# Antibody Fv designs against ribosomal protein uS8

## The starting interface

The starting design was an antibody Fv modelled against uS8, a protein of the small ribosomal subunit.

Target sequence: MITDPIANVVCQINNAIRVKQKEATFYSSKVIKSILQIFEDEGYIEGFVHKTSETGISVATVFFKYKDGVSAIRGIKRVSKPGYRVYCKAKNLPIVMNGMGTAIISTNQNVMGEKESRKLNLGGEVLLHIW

Starting design: VH: EVQLVQSGPELKKPGASVKVSCKASGYDFTDSNINWVRQAPGQGLEWMGWINPDTGETTYADDFKGRFVFSLDTSVSTAYLQISSLKAEDTAVYYCERKSDSDNWGQGTLVTVSS VL: DIQVTQSPSSLSASVGDRVTITCITSTDTIIGFNWYQQKPGKVPKLLISGADKLQPGVPSRFSGSGSGTDFTLTISSLQPEDVATYYCLQFYKGLSTFGQGTKVEIK

Folding the sequences together gives this model.
């Protein structure tokens, strides 16, 4: 049983990168698909494949990006958790690694990076940091 | 209580300008973007763009780049839509909308452009 | 950029009928999707956000769903007060587009 699917994805990515795996496969969701799309757009991963079965179960496979044996993902951290949610207004959104990283925000419109969230003046739940 | 109160109806001739106001109350004006939406008589809704009251940044839909200008006066918590070089096809109701946790709409401003 | 096509443009149904309105996007990228109701002479009202999240105070006969490029608004049992025009709104990276609208009438 997975009580925090986003934390599970973060954990699996951290583990895969540590041993330099080319890909990882895990259960997904609409929110996780959005997170992975942002990772791709920001250049943290080569890409991903997302499939939903007839029963509604979603699975994603992420293809990691490495240059000279070093992952494009330097770190990834779960921020908001069940039982300890973290919310910010747009003007208070975190700046990850002095702007070199990305905070993923769940807003009332979309899941997006903190730069877009600030532009749209949308606060929300801070799901994770990636750098 | 969040309210967006718009200025009254306008009757203009082609080539004139109009400035529609949208006064916000019940929240910190700088905490939410203001969207503008057009609805021509008997027609559907058209998204025009938004303005960010915290930064002054604007975004316009392609069809509204040029003669349509969003602006602000944060001292009176008011957003403005200015339309220059009015054409007959600009005849419409113009709405302001605040997007946040809840969705708030102004009452609409009818702009009529007629010879 | 991303286009949305809403269908049907109008429909007429009896009280108690199930009504379905569809919006189809030109791409299956990650987009946001809202549904709005506009009753005659009234301002638009948000019914559903995030494709399927019913807004407070909206009757449970309204539901939304969608995957990929296809998004639907369903009224499980049409009531007289549901006479309105319904719009989808798609949004992505700060840009938004309304569907063309669906006028719903009672027979």
């Amino acid at each position: 049983m997975i009580t925090d699917p986003i934390a599970n994805v973060v954990c699996q990515i951290n583990n895969a990168i540590r041993v330099k795996q080319k890909e990882a496969t895990f259960y997904s969701s609409k929110v996780i698909k959005s997170i992975l799309q942002i990772f791709e757009d920001e250049g943290y991963i080569e890409g991903f494949v997302h499939k939903t079965s007839e029963t509604g179960i979603s699975v994603a496979t992420v293809f990691f990006k490495y240059k000279d044996g070093v992952s494009a993902i330097r770190g990834i951290k779960r921020v908001s958790k069940p039982g300890y949610r973290v919310y910010c207004k747009a003007k208070n959104l975190p700046i990850v690694m002095n702007g070199m990283g990305t905070a993923i925000i769940s807003t009332n419109q979309n899941v997006m990076g903190e730069k877009e969230s600030r532009k749209l003046n949308l606060g929300g739940e801070v799901l994770l940091h990636i750098w | 209580e969040v309210q967006l109160v718009q200025s009254g109806p306008e009757l203009k001739k082609p080539g004139a300008s109009v400035k529609v106001s949208c006064k916000a109350s019940g929240y910190d004006f700088t905490d939410s973007n203001i969207n503008w939406v057009r609805q021509a008589p008997g027609q559907g809704l058209e998204w025009m763009g938004w303005i960010n009251p915290d930064t002054g940044e604007t975004t316009y839909a392609d069809d509204f780049k040029g003669r349509f200008v969003f602006s602000l006066d944060t001292s009176v918590s008011t957003a403005y839509l200015q339309i220059s070089s009015l054409k007959a096809e600009d005849t419409a109701v113009y709405y302001c909308e605040r997007k946040s946790d809840s969705d708030n709409w102004g009452q609409g401003t009818l702009v009529t452009v007629s010879s | 950029d991303i286009q949305v096509t809403q269908s049907p443009s109008s429909l007429s149904a009896s009280v108690g009928d199930r009504v379905t309105i569809t919006c189809i996007t030109s791409t299956d990228t990650i987009i946001g999707f809202n549904w709005y109701q506009q009753k005659p002479g009234k301002v638009p009202k948000l019914l559903i956000s995030g494709a399927d999240k019913l807004q407070p105070g909206v009757p449970s006969r309204f539901s939304g769903s969608g995957s990929g490029t296809d998004f639907t608004l369903t009224i499980s049992s049409l009531q007289p007060e549901d006479v309105a025009t319904y719009y989808c709104l798609q949004f992505y990276k700060g840009l938004s587009t309304f569907g063309q609208g669906t006028k719903v009438e009672i027979k």

All structures and binding effects described here were computed; none were measured. Numbering runs sequentially along each chain. Binder residues carry VH or VL, and unprefixed residues belong to the target.

VH N33 and VH N52 hydrogen-bonded to N121 and the backbone just before it. VH D31 formed salt bridges with K89 and K91, and VH E57 with K119. VH K99 and VL F91 packed against Q109, VL I30 lay along the helix bearing K33, S34 and Q37, and VL K93 paired with D41.

## CDR-L1 and the VH loops near N121

VL I31→N was predicted to have a neutral influence on binding. The isoleucine had only grazed N110, and the asparagine stayed similarly peripheral to K30, Q109 and N110. Although VL D28 gained a salt bridge with K33, the starting design remained the current lead.

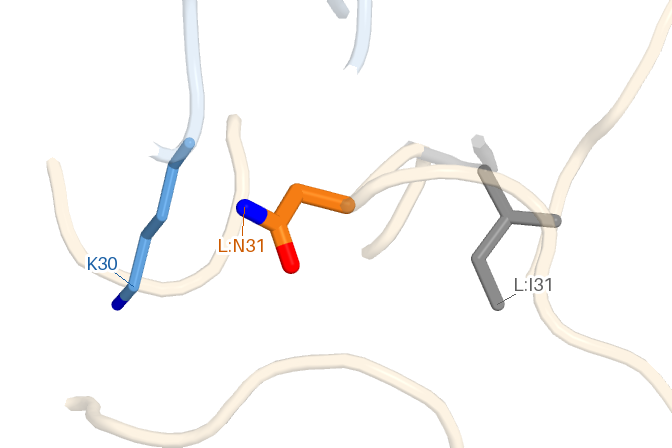
VL I31→N near K30, with the old side chain in gray, the new one in orange and target residues in blue. Throughout, dashed lines are the polar contacts of just the one model drawn; only those that persist from model to model count as bonds in the text.

For VH N33→V/VH D54→N/VL D28→E, the predicted verdict was strongly unfavorable. No reliable pose emerged. Valine cannot make the side-chain hydrogen bonds that VH N33 had offered around N121, a plausible cause given that the other replaced residues had little or no contact.

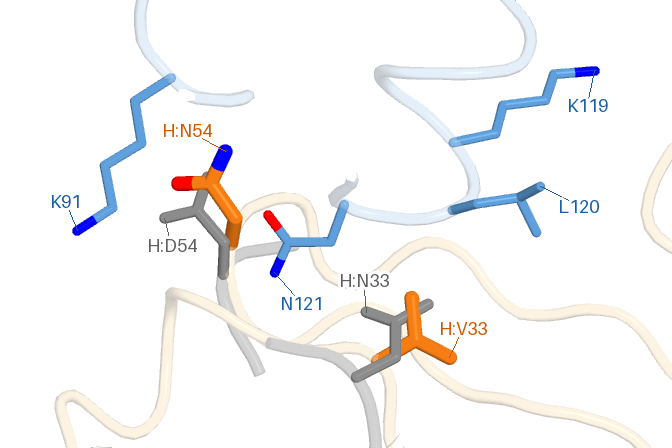
VH N33→V/VH D54→N beside K91, K119, L120 and N121.

VH T30→I/VH N33→P/VL I31→P amounted to a large predicted setback. The binder could not be placed with confidence. Proline removed the amide of VH N33, and either proline may also have distorted its loop.

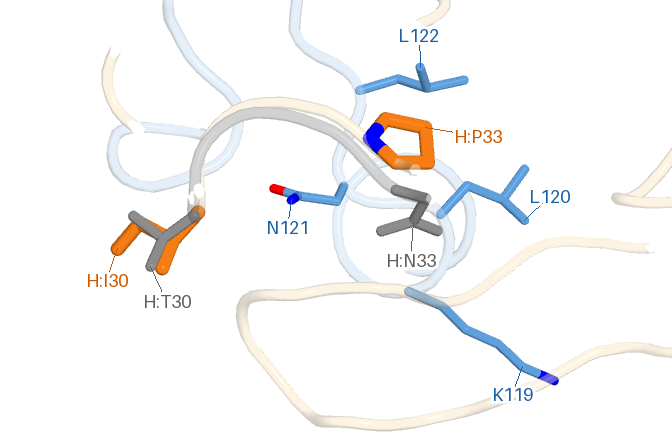
VH T30→I/VH N33→P beside K119, L120, N121 and L122.

VH N33→T/VH I34→L/VH D103→Y/VL F33→L was predicted to disfavor binding strongly. The pose was again uncertain. Of the replaced residues, only VH N33 had steadily touched the target, suggesting that threonine, though polar, could not match its reach and bonding geometry.

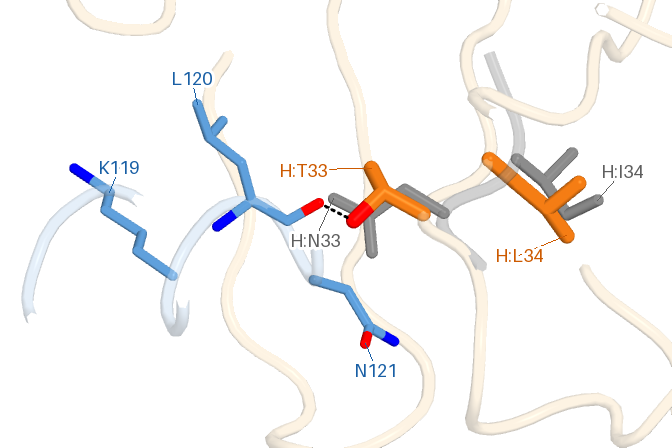
VH N33→T/VH I34→L beside K119, L120 and N121.

## CDR-H3 and its neighbors around Q109

The computed verdict on VH K99→F/VL I31→N/VL S49→R was favorable, and this design became the current lead. VH F99 kept the lysine's packing on Q109 and added L122, a natural partner for a nonpolar ring. VL R49 reached N108, where serine had made no steady contact. Since VL I31→N had been neutral alone, the gain probably came from one or both of the others.

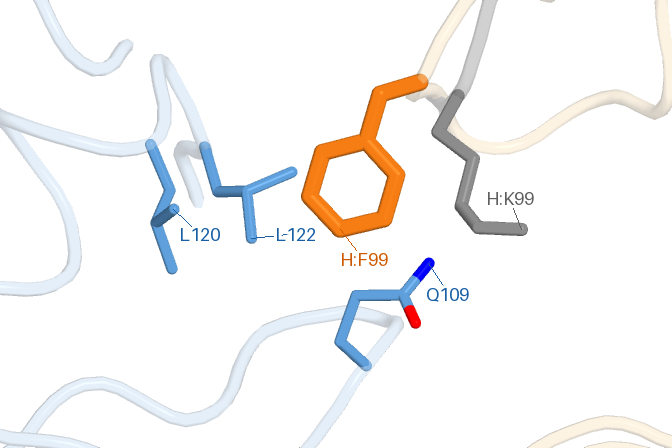
VH K99→F beside Q109, L120 and L122.

VH T30→E/VH S32→D/VL R49→Y/VL G94→L came out as a neutral change in the model and was not kept. VL L94 packed against K119 and L120, whereas glycine had only brushed the target. However, VL Y49 lost N108, VH E30 lost the threonine's hydrogen bond to K91, and VH F99 lost its packing. These effects may have cancelled.

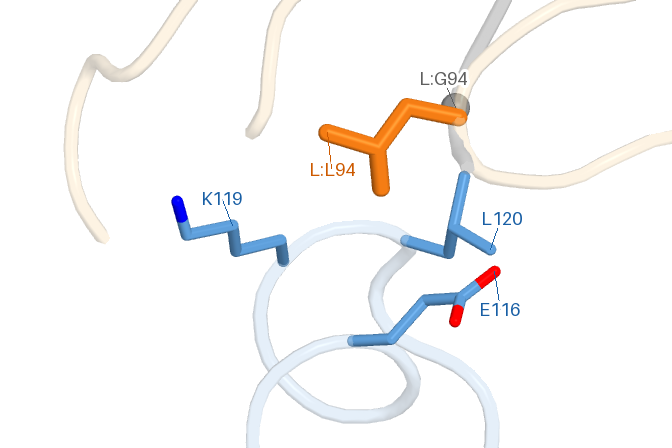
VL G94→L beside E116, K119 and L120.

VH D31→L/VH D54→W/VH F99→Y/VL F91→Y was expected to weaken binding sharply. VH L31 traded a salt bridge with K91 for packing, and VH W54 packed on K91 and R118. VH Y99 gained a hydrogen bond to Q109, and VL Y91 one to E116. The contacts did not clearly explain the decline, though removing acidic residues near K91 or burying hydroxyls may have been costly.

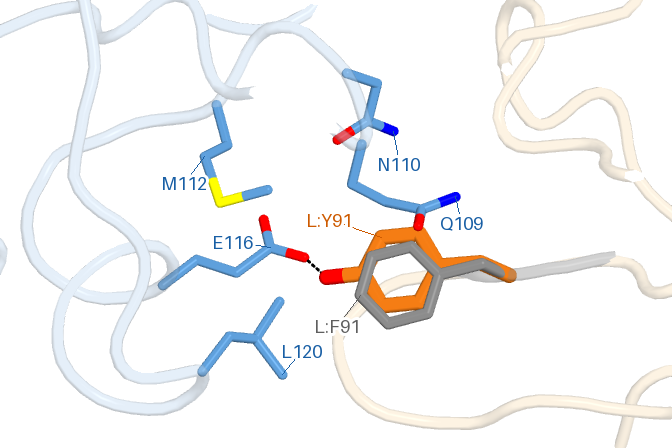
VL F91→Y beside Q109, N110, E116 and L120.

For VH N33→K/VH F99→M/VL R49→K, the prediction was heavily unfavorable. No dependable pose was found. A long, charged lysine probably could not reproduce the short-range bonds of VH N33, although the ring at VH 99 was lost too.

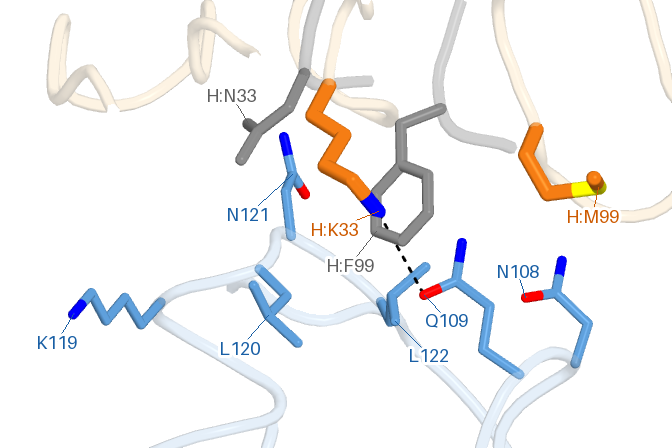
VH N33→K/VH F99→M beside Q109, K119, L120, N121 and L122.

VH S32→Q/VH N52→K/VH F99→Y/VL G32→M was a major computed setback. The model settled on no convincing arrangement. VH N52 had hydrogen-bonded to N121 and the K119 backbone, and lysine there would bring positive charge toward R118 and K119. The other, bulkier replacements may have added crowding.

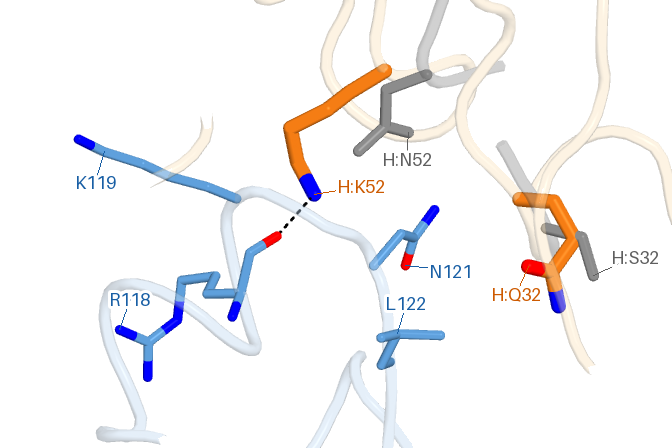
VH S32→Q/VH N52→K beside R118, K119, N121 and L122.

## The VL loops and the surrounding VH contacts

VL F33→L was predicted to favor binding and was carried into the current lead. Neither side chain steadily touched the target, so the effect was presumably indirect, perhaps through the seating of CDR-L1. Elsewhere, VH D54 gained packing on K91 and VH N33 on N121, while some backbone hydrogen bonds were lost. The earlier setback that included this substitution thus probably arose from its companions.

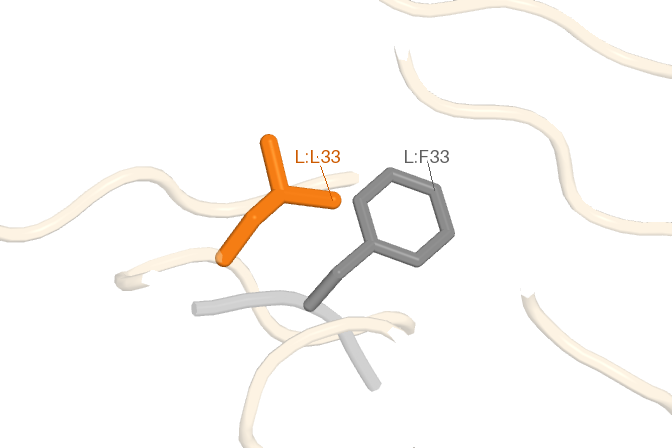
VL F33→L, with no target residue close enough to be drawn.

The modelled verdict on VH T30→H/VH D31→L/VH F99→Y/VL K53→Q was strongly unfavorable. VH H30 kept the backbone bond to N121, but VH L31 lost the salt bridge with K89, and VL Q53 lost the bond to the Q109 backbone. VH Y99 contacted N108 and Q109 but no longer L120 or L122. Every design with this tyrosine fared badly, though it was never tested alone.

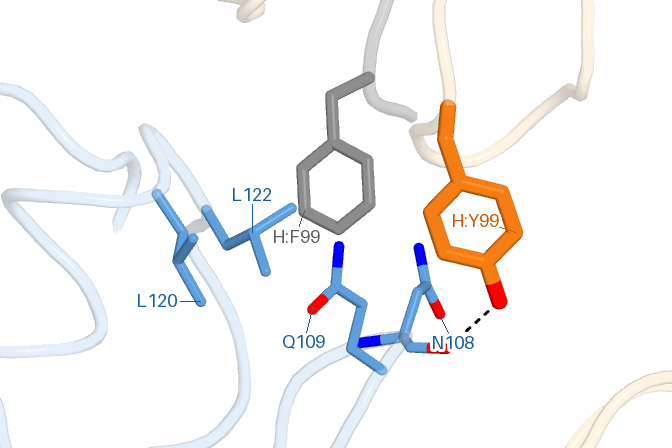
VH F99→Y beside N108, Q109, L120 and L122.

VH F99→R/VL F91→L/VL K93→H was a predicted setback. VH R99 merely grazed L122, giving up the ring's packing. VL H93 lost the lysine's salt bridge, by then with E42, and its backbone bond to E116. VL L91 kept Q109 but not N110. The lost ring and charge pair were the likelier causes.

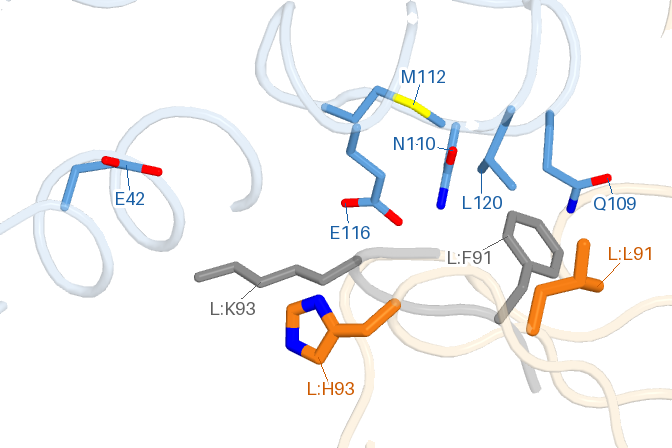
VL F91→L/VL K93→H beside E42, Q109, N110 and E116.

VH D28→Y/VH T30→S/VL T29→H/VL I30→A was computed to disfavor binding greatly. VL I30 had packed on S34, Q37 and I38 and bonded through its backbone to N110, whereas alanine only skimmed N110. New contacts from VL H29 to Q37 and VH S30 to K91 apparently could not replace that hydrophobic fit.

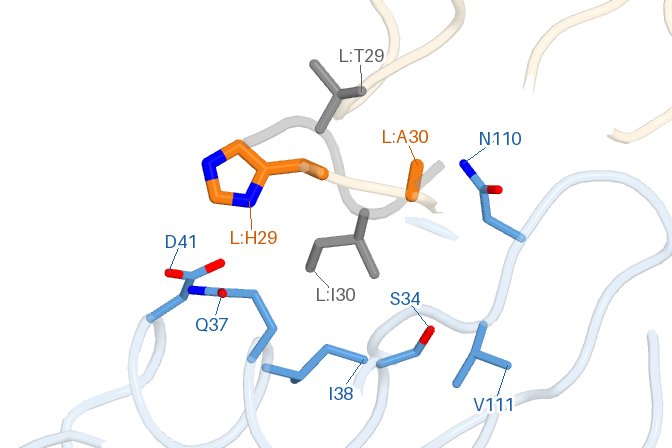
VL T29→H/VL I30→A beside S34, Q37, I38 and N110.

## CDR-H2, CDR-H3 and CDR-L3

For VH F99→Q/VH D101→G/VL Y92→W, the predicted verdict was unfavorable. VH Q99 made only glancing contact with L120 and L122, and VH G101 lost the aspartate's packing on N108. VL W92, lacking tyrosine's hydroxyl, lost the hydrogen bond to D41. Any of these could have contributed.

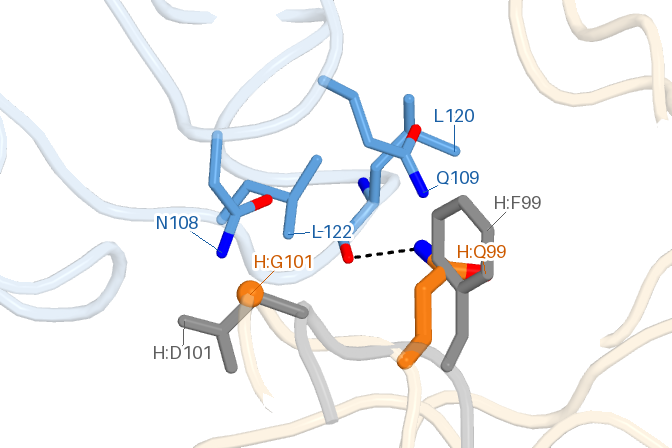
VH F99→Q/VH D101→G beside N108, Q109, L120 and L122.

VH N52→F was a severe predicted setback. This substitution alone left no trustworthy pose. The asparagine had hydrogen-bonded to N121 and the R118 backbone, which a phenyl ring cannot do. Together with the lysine design, this suggested a site suited to a compact amide.

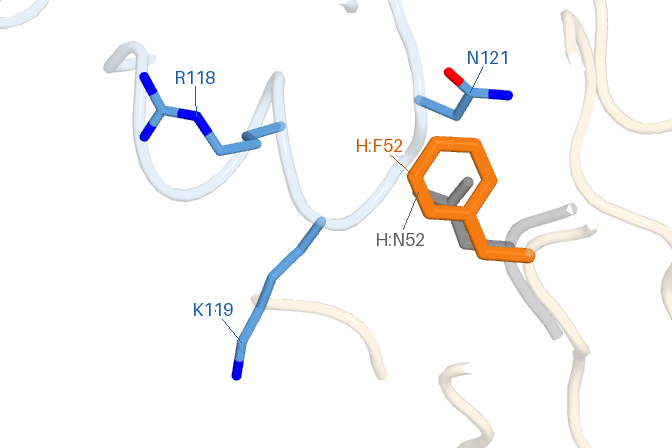
VH N52→F beside R118, K119 and N121.

VH D54→N/VH S100→G/VL F91→L/VL G94→W was predicted to favor binding and became the current lead. VL W94 packed across K115, E116, K119 and L120, where its broad ring could cover the nonpolar parts of long side chains. VL L91 exchanged N110 for L120, the backbone bond from VH 100 moved from Q109 to N108, and VH N54 loosened its contact with K91. Tryptophan was a plausible source of the gain, but was not isolated.

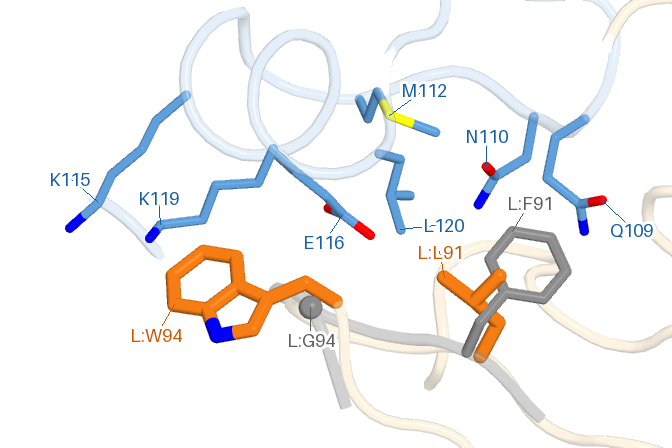
VL F91→L/VL G94→W beside Q109, K115, E116, K119 and L120.

## The final interface

This last lead was the best design overall, with a confident pose and far better predicted binding than the start. It carried VH D54→N/K99→F/S100→G and VL I31→N/F33→L/S49→R/F91→L/G94→W.

Final design: VH: EVQLVQSGPELKKPGASVKVSCKASGYDFTDSNINWVRQAPGQGLEWMGWINPNTGETTYADDFKGRFVFSLDTSVSTAYLQISSLKAEDTAVYYCERFGDSDNWGQGTLVTVSS VL: DIQVTQSPSSLSASVGDRVTITCITSTDTINGLNWYQQKPGKVPKLLIRGADKLQPGVPSRFSGSGSGTDFTLTISSLQPEDVATYYCLQLYKWLSTFGQGTKVEIK

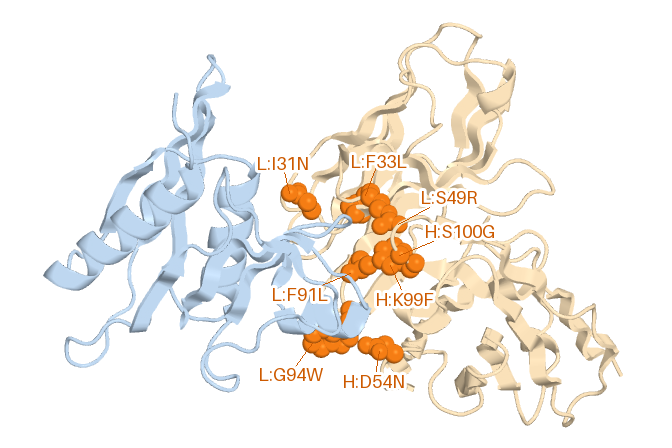
The final complex, with the target in pale blue, the binder in pale orange and side chains that differ from the start as orange spheres.

The predictions favored asparagines at VH 33 and VH 52, hydrogen-bonding to N121 and the nearby backbone. Every design replacing either lost its pose, although only VH 52 was tested alone. Nonpolar packing was favored from VH F99 at Q109, VL L91 at Q109 and L120, VL W94 across K115 to L120, and VL I30 along the helix at Q37. Leucine was preferred over phenylalanine at VL 33, away from direct contact.

Around these, the best model paired VH E57 with K119, VL K93 with E42, VL Y92 with D41, VL R49 with N108 and VL K53 with the Q109 backbone. On the weaker evidence of combined substitutions, the predictions argued against shrinking VL I30, removing those polar partners, placing leucine at VH 31, or exchanging VH F99 for a polar or flexible side chain.